Designing a minibinder against the flagellar protein FliS

The target was flagellar protein FliS from the Bacteroidota/Chlorobiota group.

Target sequence: MYALRQQSADSDVAVMPSPVQTAATNRYRKEDSINLTPVQVIGRLYDVAILAIKKDDQDLARRAINELISALNFEYQEVSLGLFRLYDYCKTCLREGKKDEALNVLTELRGAWAEAFKL

Starting binder sequence: MEEEFREYIKKMKKYIKKLEKIVEELEEEVEEEPGNEELEEELFFLAFLLLLQRVLLRVFERAVKNGDVTEQDMDIIKYWDRLYIRVIGR

Here is the predicted structure of the unmutated complex.
């Protein structure tokens, strides 16, 4: 009578975890009155970071990158750890005055994000 | 440190080539089974990982070219070398 082998079944039926936490994006979805997906919110964060670097707005660039870091879903460790290292690398580049390198990395990641998620 | 780093770059290029072939084969499987969400999610994961690896490789190759290889760069590339088997060899 005690045969509960399906404790993980509910988690298997759940939406597959994305590299982005849904809760981390709710602020932007509600503010826009548009039902943006978590993936679309991340795309916007890349755009904010890139524009901020081009405008030499270090505080905005750093905040946008920190938002990207805080949105990581570490259930996808291979992807999320790689993204974390690249985001951390970009912050180091900005601190060292290497804004062109930070811009290049973020632009490449933005393109990869759009291609993989069909943005 | 730079010579060791170049050896890791060679390994990383080899991993990328294997991952490219796996993604290519998975793309064919997805086309043969439209609407198979498990295959589509696996393709998404591996395709993004492939693009991420290509970006990392370019950053690392620039560091070698410019003589700017750091201990952080070494830590990162060693980390990815250890993860390769979990991703490709499963």
């Amino acid at each position: 009578m005690y045969a509960l082998r399906q404790q993980s079944a509910d988690s298997d039926v759940a939406v597959m975890p994305s590299p982005v936490q849904t809760a981390a994006t709710n602020r932007y979805r509600k503010e826009d009155s548009i039902n943006l997906t978590p993936v679309q919110v991340i795309g916007r964060l890349y755009d904010v970071a890139i524009l901020a670097i081009k405008k030499d707005d270090q505080d905005l660039a750093r905040r946008a990158i920190n938002e990207l870091i805080s949105a990581l879903n570490f259930e996808y460790q291979e992807v999320s750890l790689g993204l974390f290292r690249l985001y951390d690398y970009c912050k180091t580049c900005l601190r060292e005055g290497k804004k062109d390198e930070a811009l290049n990395v973020l632009t490449e990641l933005r393109g990869a994000w759009a291609e993989a998620f069909k943005l | 440190m730079e010579e060791e780093f170049r050896e890791y770059i060679k390994k990383m290029k080899k991993y990328i080539k294997k991952l490219e072939k796996i993604v290519e084969e998975l793309e064919e499987e997805v086309e043969e089974e439209p609407g198979n969400e498990e295959l589509e999610e696996e393709l998404f994961f591996l395709a993004f990982l492939l693009l991420l690896q290509r970006v990392l490789l370019r950053v690392f190759e620039r560091a070698v070219k410019n003589g700017d290889v750091t201990e952080q760069d070494m830590d990162i590339i060693k980390y990815w070398d250890r993860l390769y088997i979990r991703v490709i060899g499963r």

All structures and outcomes here were predicted by a model, and none was measured in an experiment.

Design 1. The binder's second helix received L49→M, and its third Q72→E/Y79→F. The starting sequence, which served as the incumbent, could not be placed reliably on the target, so the old residues had no known partners. With these edits, predicted affinity fell. The variant was no easier to place, leaving no contacts to explain the drop.

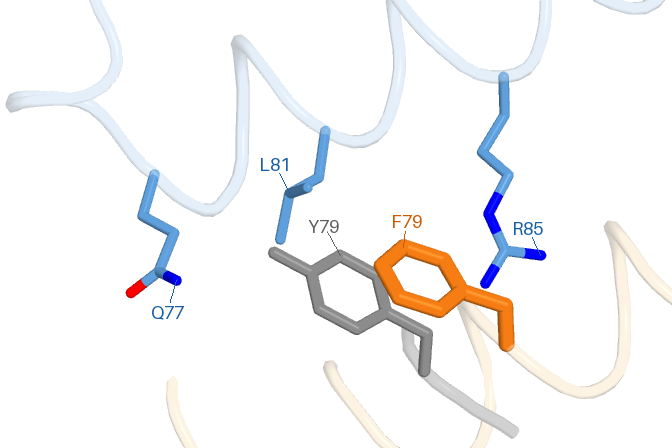
Binder edit Y79→F near target Q77, L81 and R85, with the old side chain gray, the new one orange and target residues blue, as in all the close-ups. In every panel, a dashed line is a polar contact in that particular model; a bond that most other predictions lack is treated as absent in the text.

Design 2. W80→N exchanged a large aromatic residue in helix 3, with no established contacts, for a small polar one. The computed verdict on binding was little change. The pose remained uncertain, so this said little about the tryptophan's value in a settled interface.

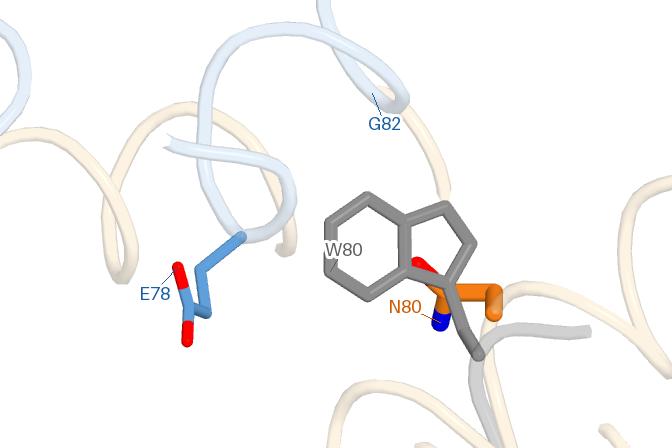
W80→N, with target E78 and G82.

Design 3. L49→R put a positive charge in place of a helix 2 leucine whose partners were unknown. This variant was predicted to bind more weakly than the incumbent. No trustworthy pose emerged to show why, and the starting sequence stayed.

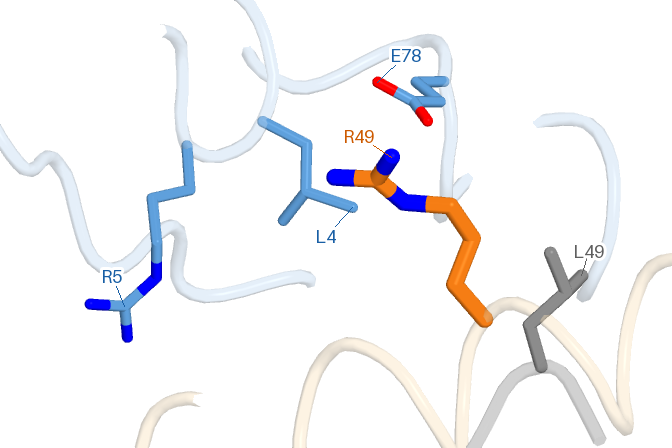
L49→R, with target L4, R5 and E78.

Design 4. F48→R/R62→Y/I76→Y altered two positions in helix 2 and one in helix 3, none with defined contacts. Modelled affinity decreased. Placement was still unreliable, and the loss could not be assigned to any one edit.

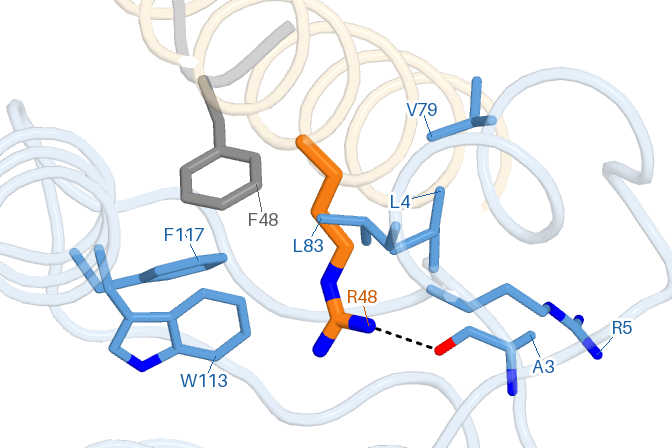
F48→R, with target A3, L4, R5, V79, L83, W113 and F117.

Design 5. L51→A/R58→P/V59→T changed three helix 2 residues that had no known partners. The predicted result was impaired binding, again without a dependable pose. Proline lacks the backbone hydrogen needed for helical hydrogen bonding, so it may have disturbed the helix, but it was not tested alone.

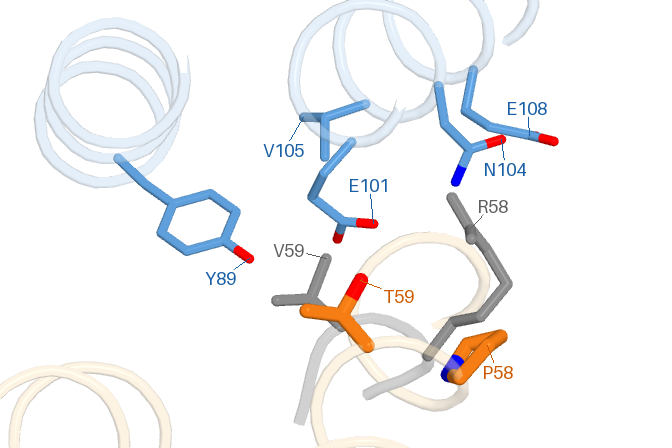
V59→T and R58→P, with target Y89, E101, N104, V105 and E108.

Design 6. E41→D/L52→A/L56→I shortened two helix 2 side chains and moved the branch point of a third, all without established contacts. Expected binding was weaker than the incumbent's. The binder's position stayed unresolved, so the cause was unclear.

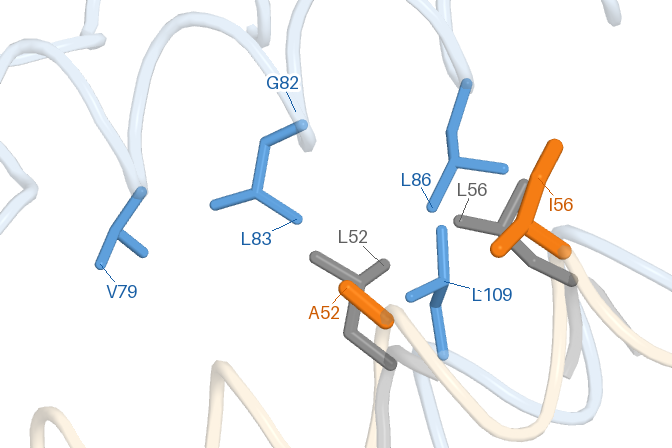
L52→A and L56→I, with target V79, G82, L83, L86 and L109.

Design 7. E41→Q/F45→Y in helix 2 came with R86→E in helix 3, and again the old residues had no assignable partners. Predicted affinity stayed about where it was. This time contacts could be read: binder Y45 hydrogen-bonded to target E78 and lay against target V79, binder Q41 grazed target V15 and P17, and binder E86 found no lasting partner. They brought no clear advantage, and the edits were not kept.

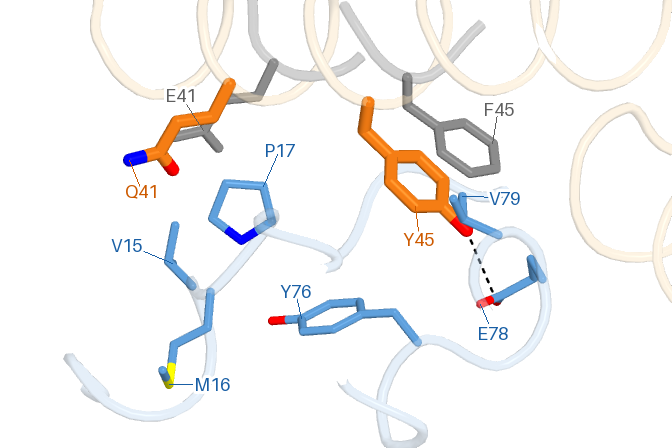
F45→Y and E41→Q, with target V15, M16, P17, Y76, E78 and V79.

Design 8. F45→Y/V59→K/R62→P replaced three helix 2 residues of the still unplaced starting binder. Binding was computed to worsen. No reliable pose appeared. A proline within the helix was again a plausible culprit, though inseparable from the other edits.

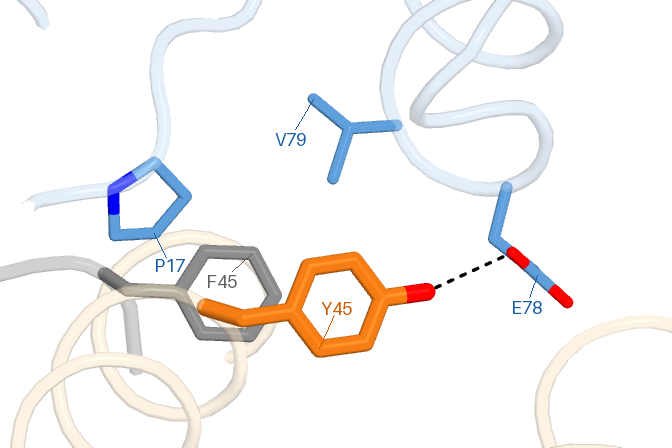
F45→Y, with target P17, E78 and V79.

Design 9. L51→R swapped a helix 2 leucine, with no known contacts, for a long, positively charged side chain. The variant was predicted to bind far more strongly and became the incumbent. The binder now had a defined pose, in which R51 formed a salt bridge with target E115, hydrogen-bonded to the backbone of target G111 and rested on target A112. Arginine can lay its hydrocarbon stem over a small residue while its tip reaches an acid, which probably anchored the helix in a way leucine could not.

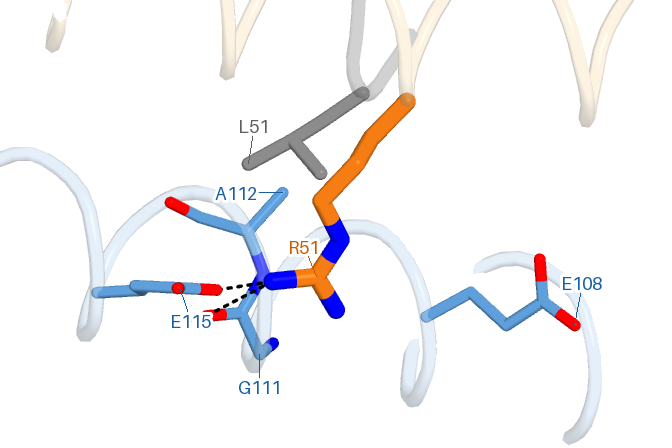
L51→R, with target E108, G111, A112 and E115.

Design 10. The edits were V59→T/K78→R/I88→V. Binder V59 had packed against target L86 and Y89, while the other two residues made no persistent contact. Predicted affinity dropped sharply. T59 kept target Y89 but lost L86, and the other new residues stayed uninvolved. Lost hydrophobic contact may have contributed, though this design did not isolate it.

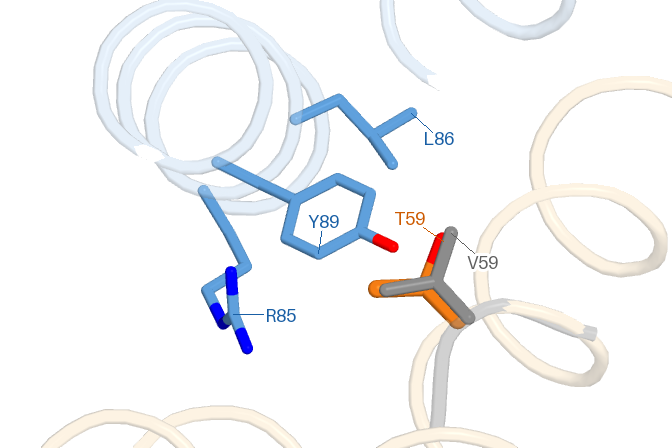
V59→T, with target R85, L86 and Y89 and the old binder superposed on the new pose.

Design 11. V55→L/L56→A/R62→E ran along helix 2. V55 had touched target L86, V105 and E108, and L56 target R85 and L86. R62 had hydrogen-bonded to target Y89 and formed a salt bridge with target E101. The modelled verdict was a large impairment. Binder L55 traded target V105 for L109, binder A56 only brushed target L86, and binder E62 sat near the equally negative target E101. Repulsion and thinner packing probably outweighed a new hydrogen bond from binder W80 to the backbone of target E78.

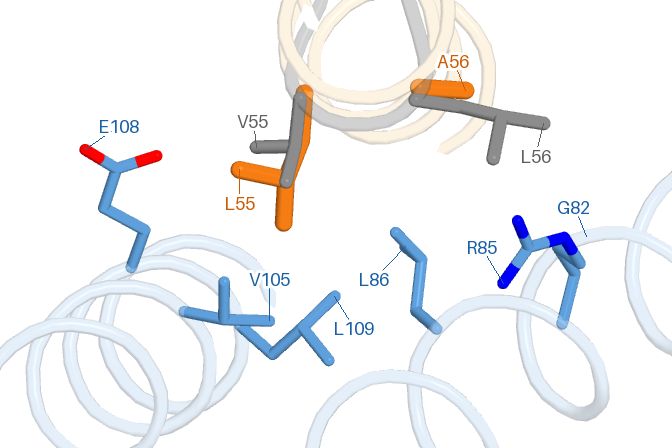
V55→L and L56→A, with target G82, R85, L86, V105, E108 and L109.

Design 12. R58→A trimmed a helix 2 arginine that had only skimmed target N104 and V105. Predicted binding was much weaker than the incumbent's. A58 had no stable contact, the pose moved, and binder V87 came to touch target E78. Such light contacts hardly explained the loss, but the arginine may have supplied useful positive charge near the target's glutamates.

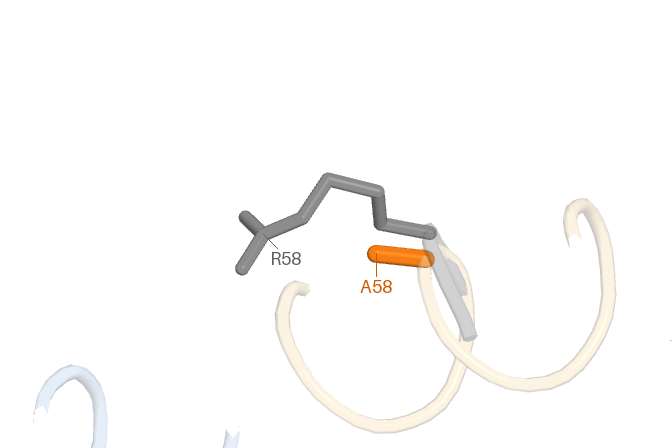
R58→A, with the old binder superposed on the new pose and no target residue near enough to draw.

Design 13. V59→T was made alone, at the valine that contacted target L86 and Y89. Computed affinity fell steeply. T59 only grazed target Y89, E101 and V105, and the binder shifted. Binder L52 lost target G82, and binder V55 lost target L86. Binder F44 moved from target K118 to F117, while binder Q72 gained target D88 and Y89. In this background, replacing a methyl with a hydroxyl apparently loosened the packing of helix 2.

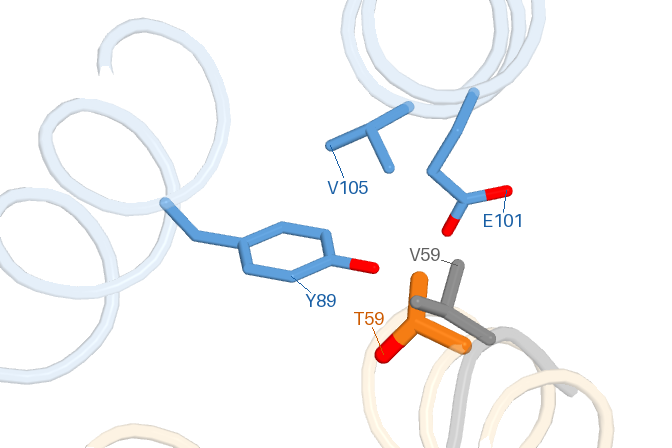
V59→T, with target Y89, E101 and V105 and the old binder superposed on the new pose.

Design 14. The edits were L49→K/Q72→M/I76→V. L49 had lightly touched target E78, Q72 had brushed target F84, R85 and D88, and I76 had leaned on target R85. The predicted effect on binding was a severe loss. Yet binder K49 gained a salt bridge to target E78, binder M72 packed more firmly on the same three partners, and binder V76 kept target R85. The contacts did not account for the result.

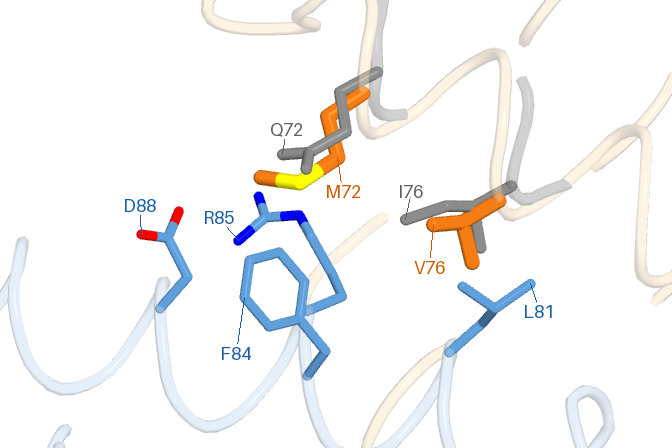
Q72→M and I76→V, with target L81, F84, R85 and D88.

Design 15. L49→E/R51→K/L52→I changed the leucine beside target E78, the arginine engaging target G111, A112 and E115, and the leucine lying on target V79, G82 and L83. This variant was expected to bind far more weakly than the incumbent. Binder K51 kept the salt bridge but not the backbone hydrogen bond, binder I52 lost target V79, and binder E49 pressed against target E78. The pose shifted, costing binder V55 and L56 a partner each, although helix 3 gained contacts. Adjacent acids and a poorer fit could both have contributed.

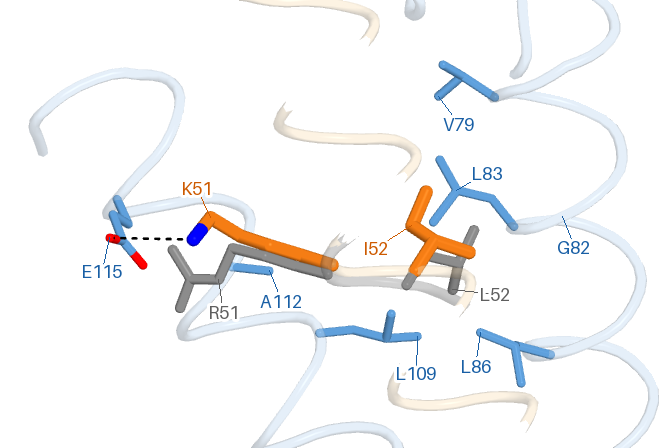
L52→I and R51→K, with target V79, G82, L83, L86, L109, A112 and E115 and the old binder superposed on the new pose.

Design 16. Q53→M replaced a helix 2 glutamine that had no steady partner on the target. Predicted affinity decreased greatly. M53 had no partner either, but binder R51 lost its hydrogen bond to the backbone of target G111. The effect was presumably indirect, and the contacts left its size unexplained.

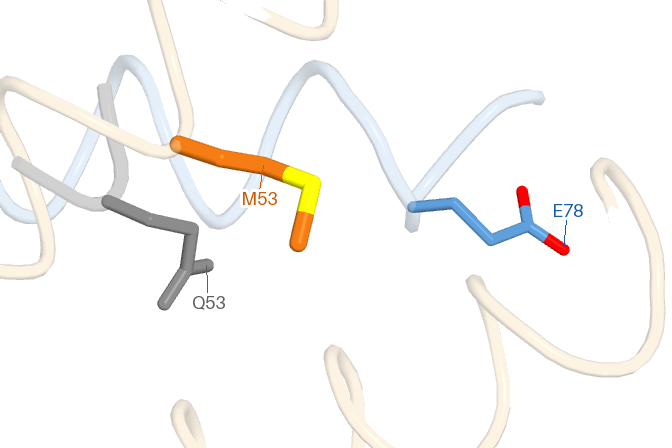
Q53→M, with target E78.

Design 17. V59→T/D68→A/D73→L combined the valine that touched target L86 and Y89, a loop aspartate with no lasting contact, and a helix 3 aspartate salt-bridged to target R85. The computed verdict was an improvement, and all three edits entered the incumbent. In a shifted pose, binder L73 packed on target Y89, binder T59 touched target Y89 and V105, and A68 remained free. Binder R51 lost its backbone hydrogen bond but lay closer against target E115. Binder V55 gained target L109, F44 moved to target F117, and F48 lost target A112. Since V59→T alone had been predicted to hurt badly, the gain probably depended on one or both aspartate edits, perhaps through leucine covering the tyrosine ring or through reduced negative charge.

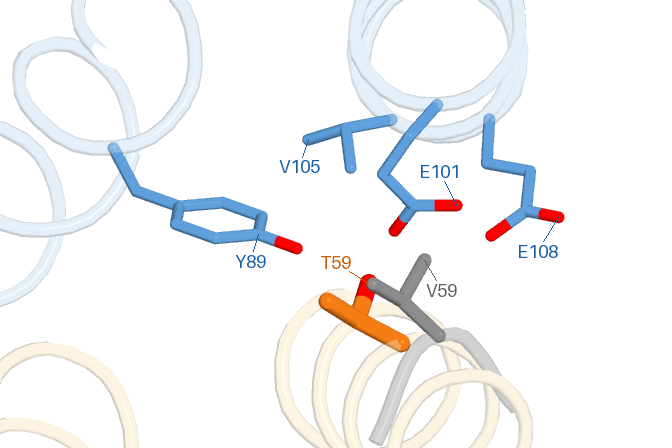
V59→T, with target Y89, E101, V105 and E108 and the old binder superposed on the new pose.

Design 18. The edits were R62→Q/Q72→H/Y79→I. R62 had formed salt bridges with target E101 and E108 and touched N104. Q72 had hydrogen-bonded to target D88 and T92 and lain against Y89. Y79 had hydrogen-bonded to the backbone of target E78 while covering target L81, G82 and R85. Modelled binding was far weaker than the incumbent's. The binder could no longer be placed reliably, probably because three polar anchors had changed at once, though their individual shares were unknown.

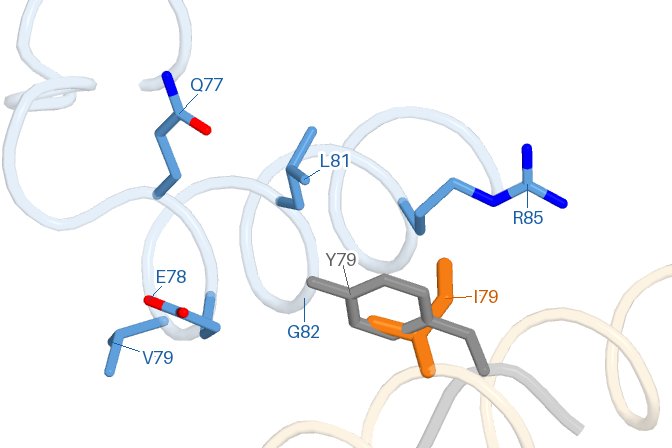
Y79→I, with target Q77, E78, V79, L81, G82 and R85.

Design 19. Y15→N/L56→V/L83→F touched all three binder helices. Y15 had no persistent contact, L56 sat on target L86, and binder L83 met target E78. Predicted affinity rose, and the edits were kept. N15 stayed out of contact, V56 retained target L86, and binder F83 reached both target E78 and V79. Binder V87 also gained target E78, and binder Y79 made a further hydrogen bond to it. The larger ring may have filled this end of the interface better, but no edit was tested alone.

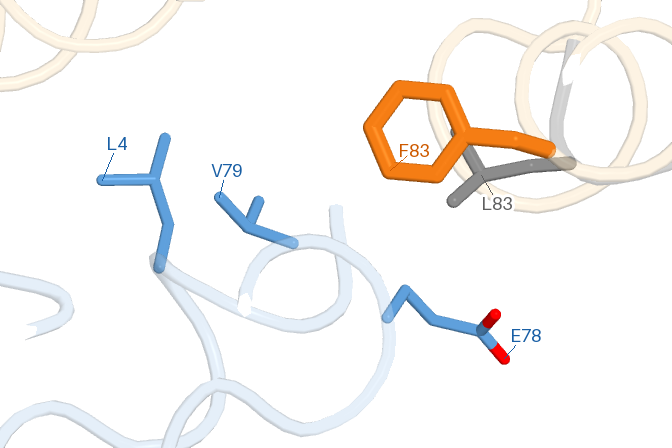
L83→F, with target L4, E78 and V79.

Design 19 was the best overall, with a confidently modelled interface and much stronger predicted binding than the start. It carried Y15→N/L51→R/L56→V/V59→T/D68→A/D73→L/L83→F.

Final binder sequence: MEEEFREYIKKMKKNIKKLEKIVEELEEEVEEEPGNEELEEELFFLAFLLRLQRVVLRTFERAVKNGAVTEQLMDIIKYWDRFYIRVIGR

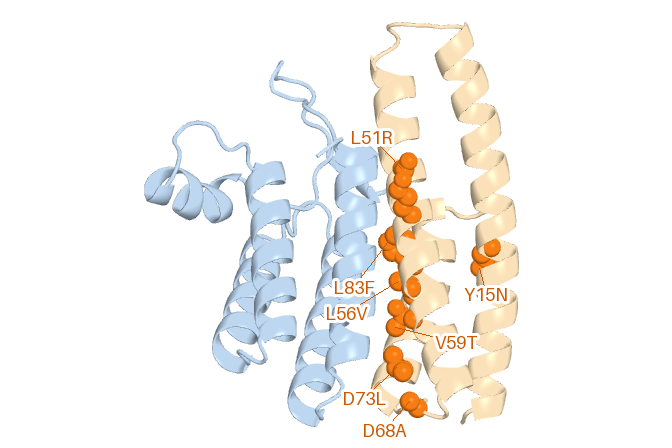
The final complex, with the target pale blue, the binder pale orange and side chains that differ from the start as orange spheres.

The predictions favored a binder that met the target's helices with a hydrophobic face bordered by arginines. Binder R51, paired with target E115, was the only edit to improve predicted binding by itself. In the final model, binder R58 paired with target E108, R62 with target E101 and E108, and R86 with target E78.

The hydrophobic face used phenylalanines at binder positions 44 and 48 against the target's W113, A116 and F117 patch, and at 45 and 83 against target V79. Aliphatic side chains at binder 52, 55 and 56 covered target L83, L109 and L86, respectively. Binder T59, L73 and I76 surrounded target Y89, though threonine was favored only alongside D68→A/D73→L. In helix 3, binder Q72 supplied hydrogen bonds to target D88 and T92, and binder Y79 to target E78, while the rings of Y79 and W80 lay over target G82.

The predictions most directly disfavored removing R58, replacing Q53 with methionine and introducing T59 alone. Less certainly, because these came in combinations, they argued against acids facing target E78 or E101, prolines in helix 2, cutting position 52 or 56 down to alanine, and replacing R62, Q72 and Y79 together. Every design that changed binder L49 also had weaker predicted binding, even when it gained a salt bridge.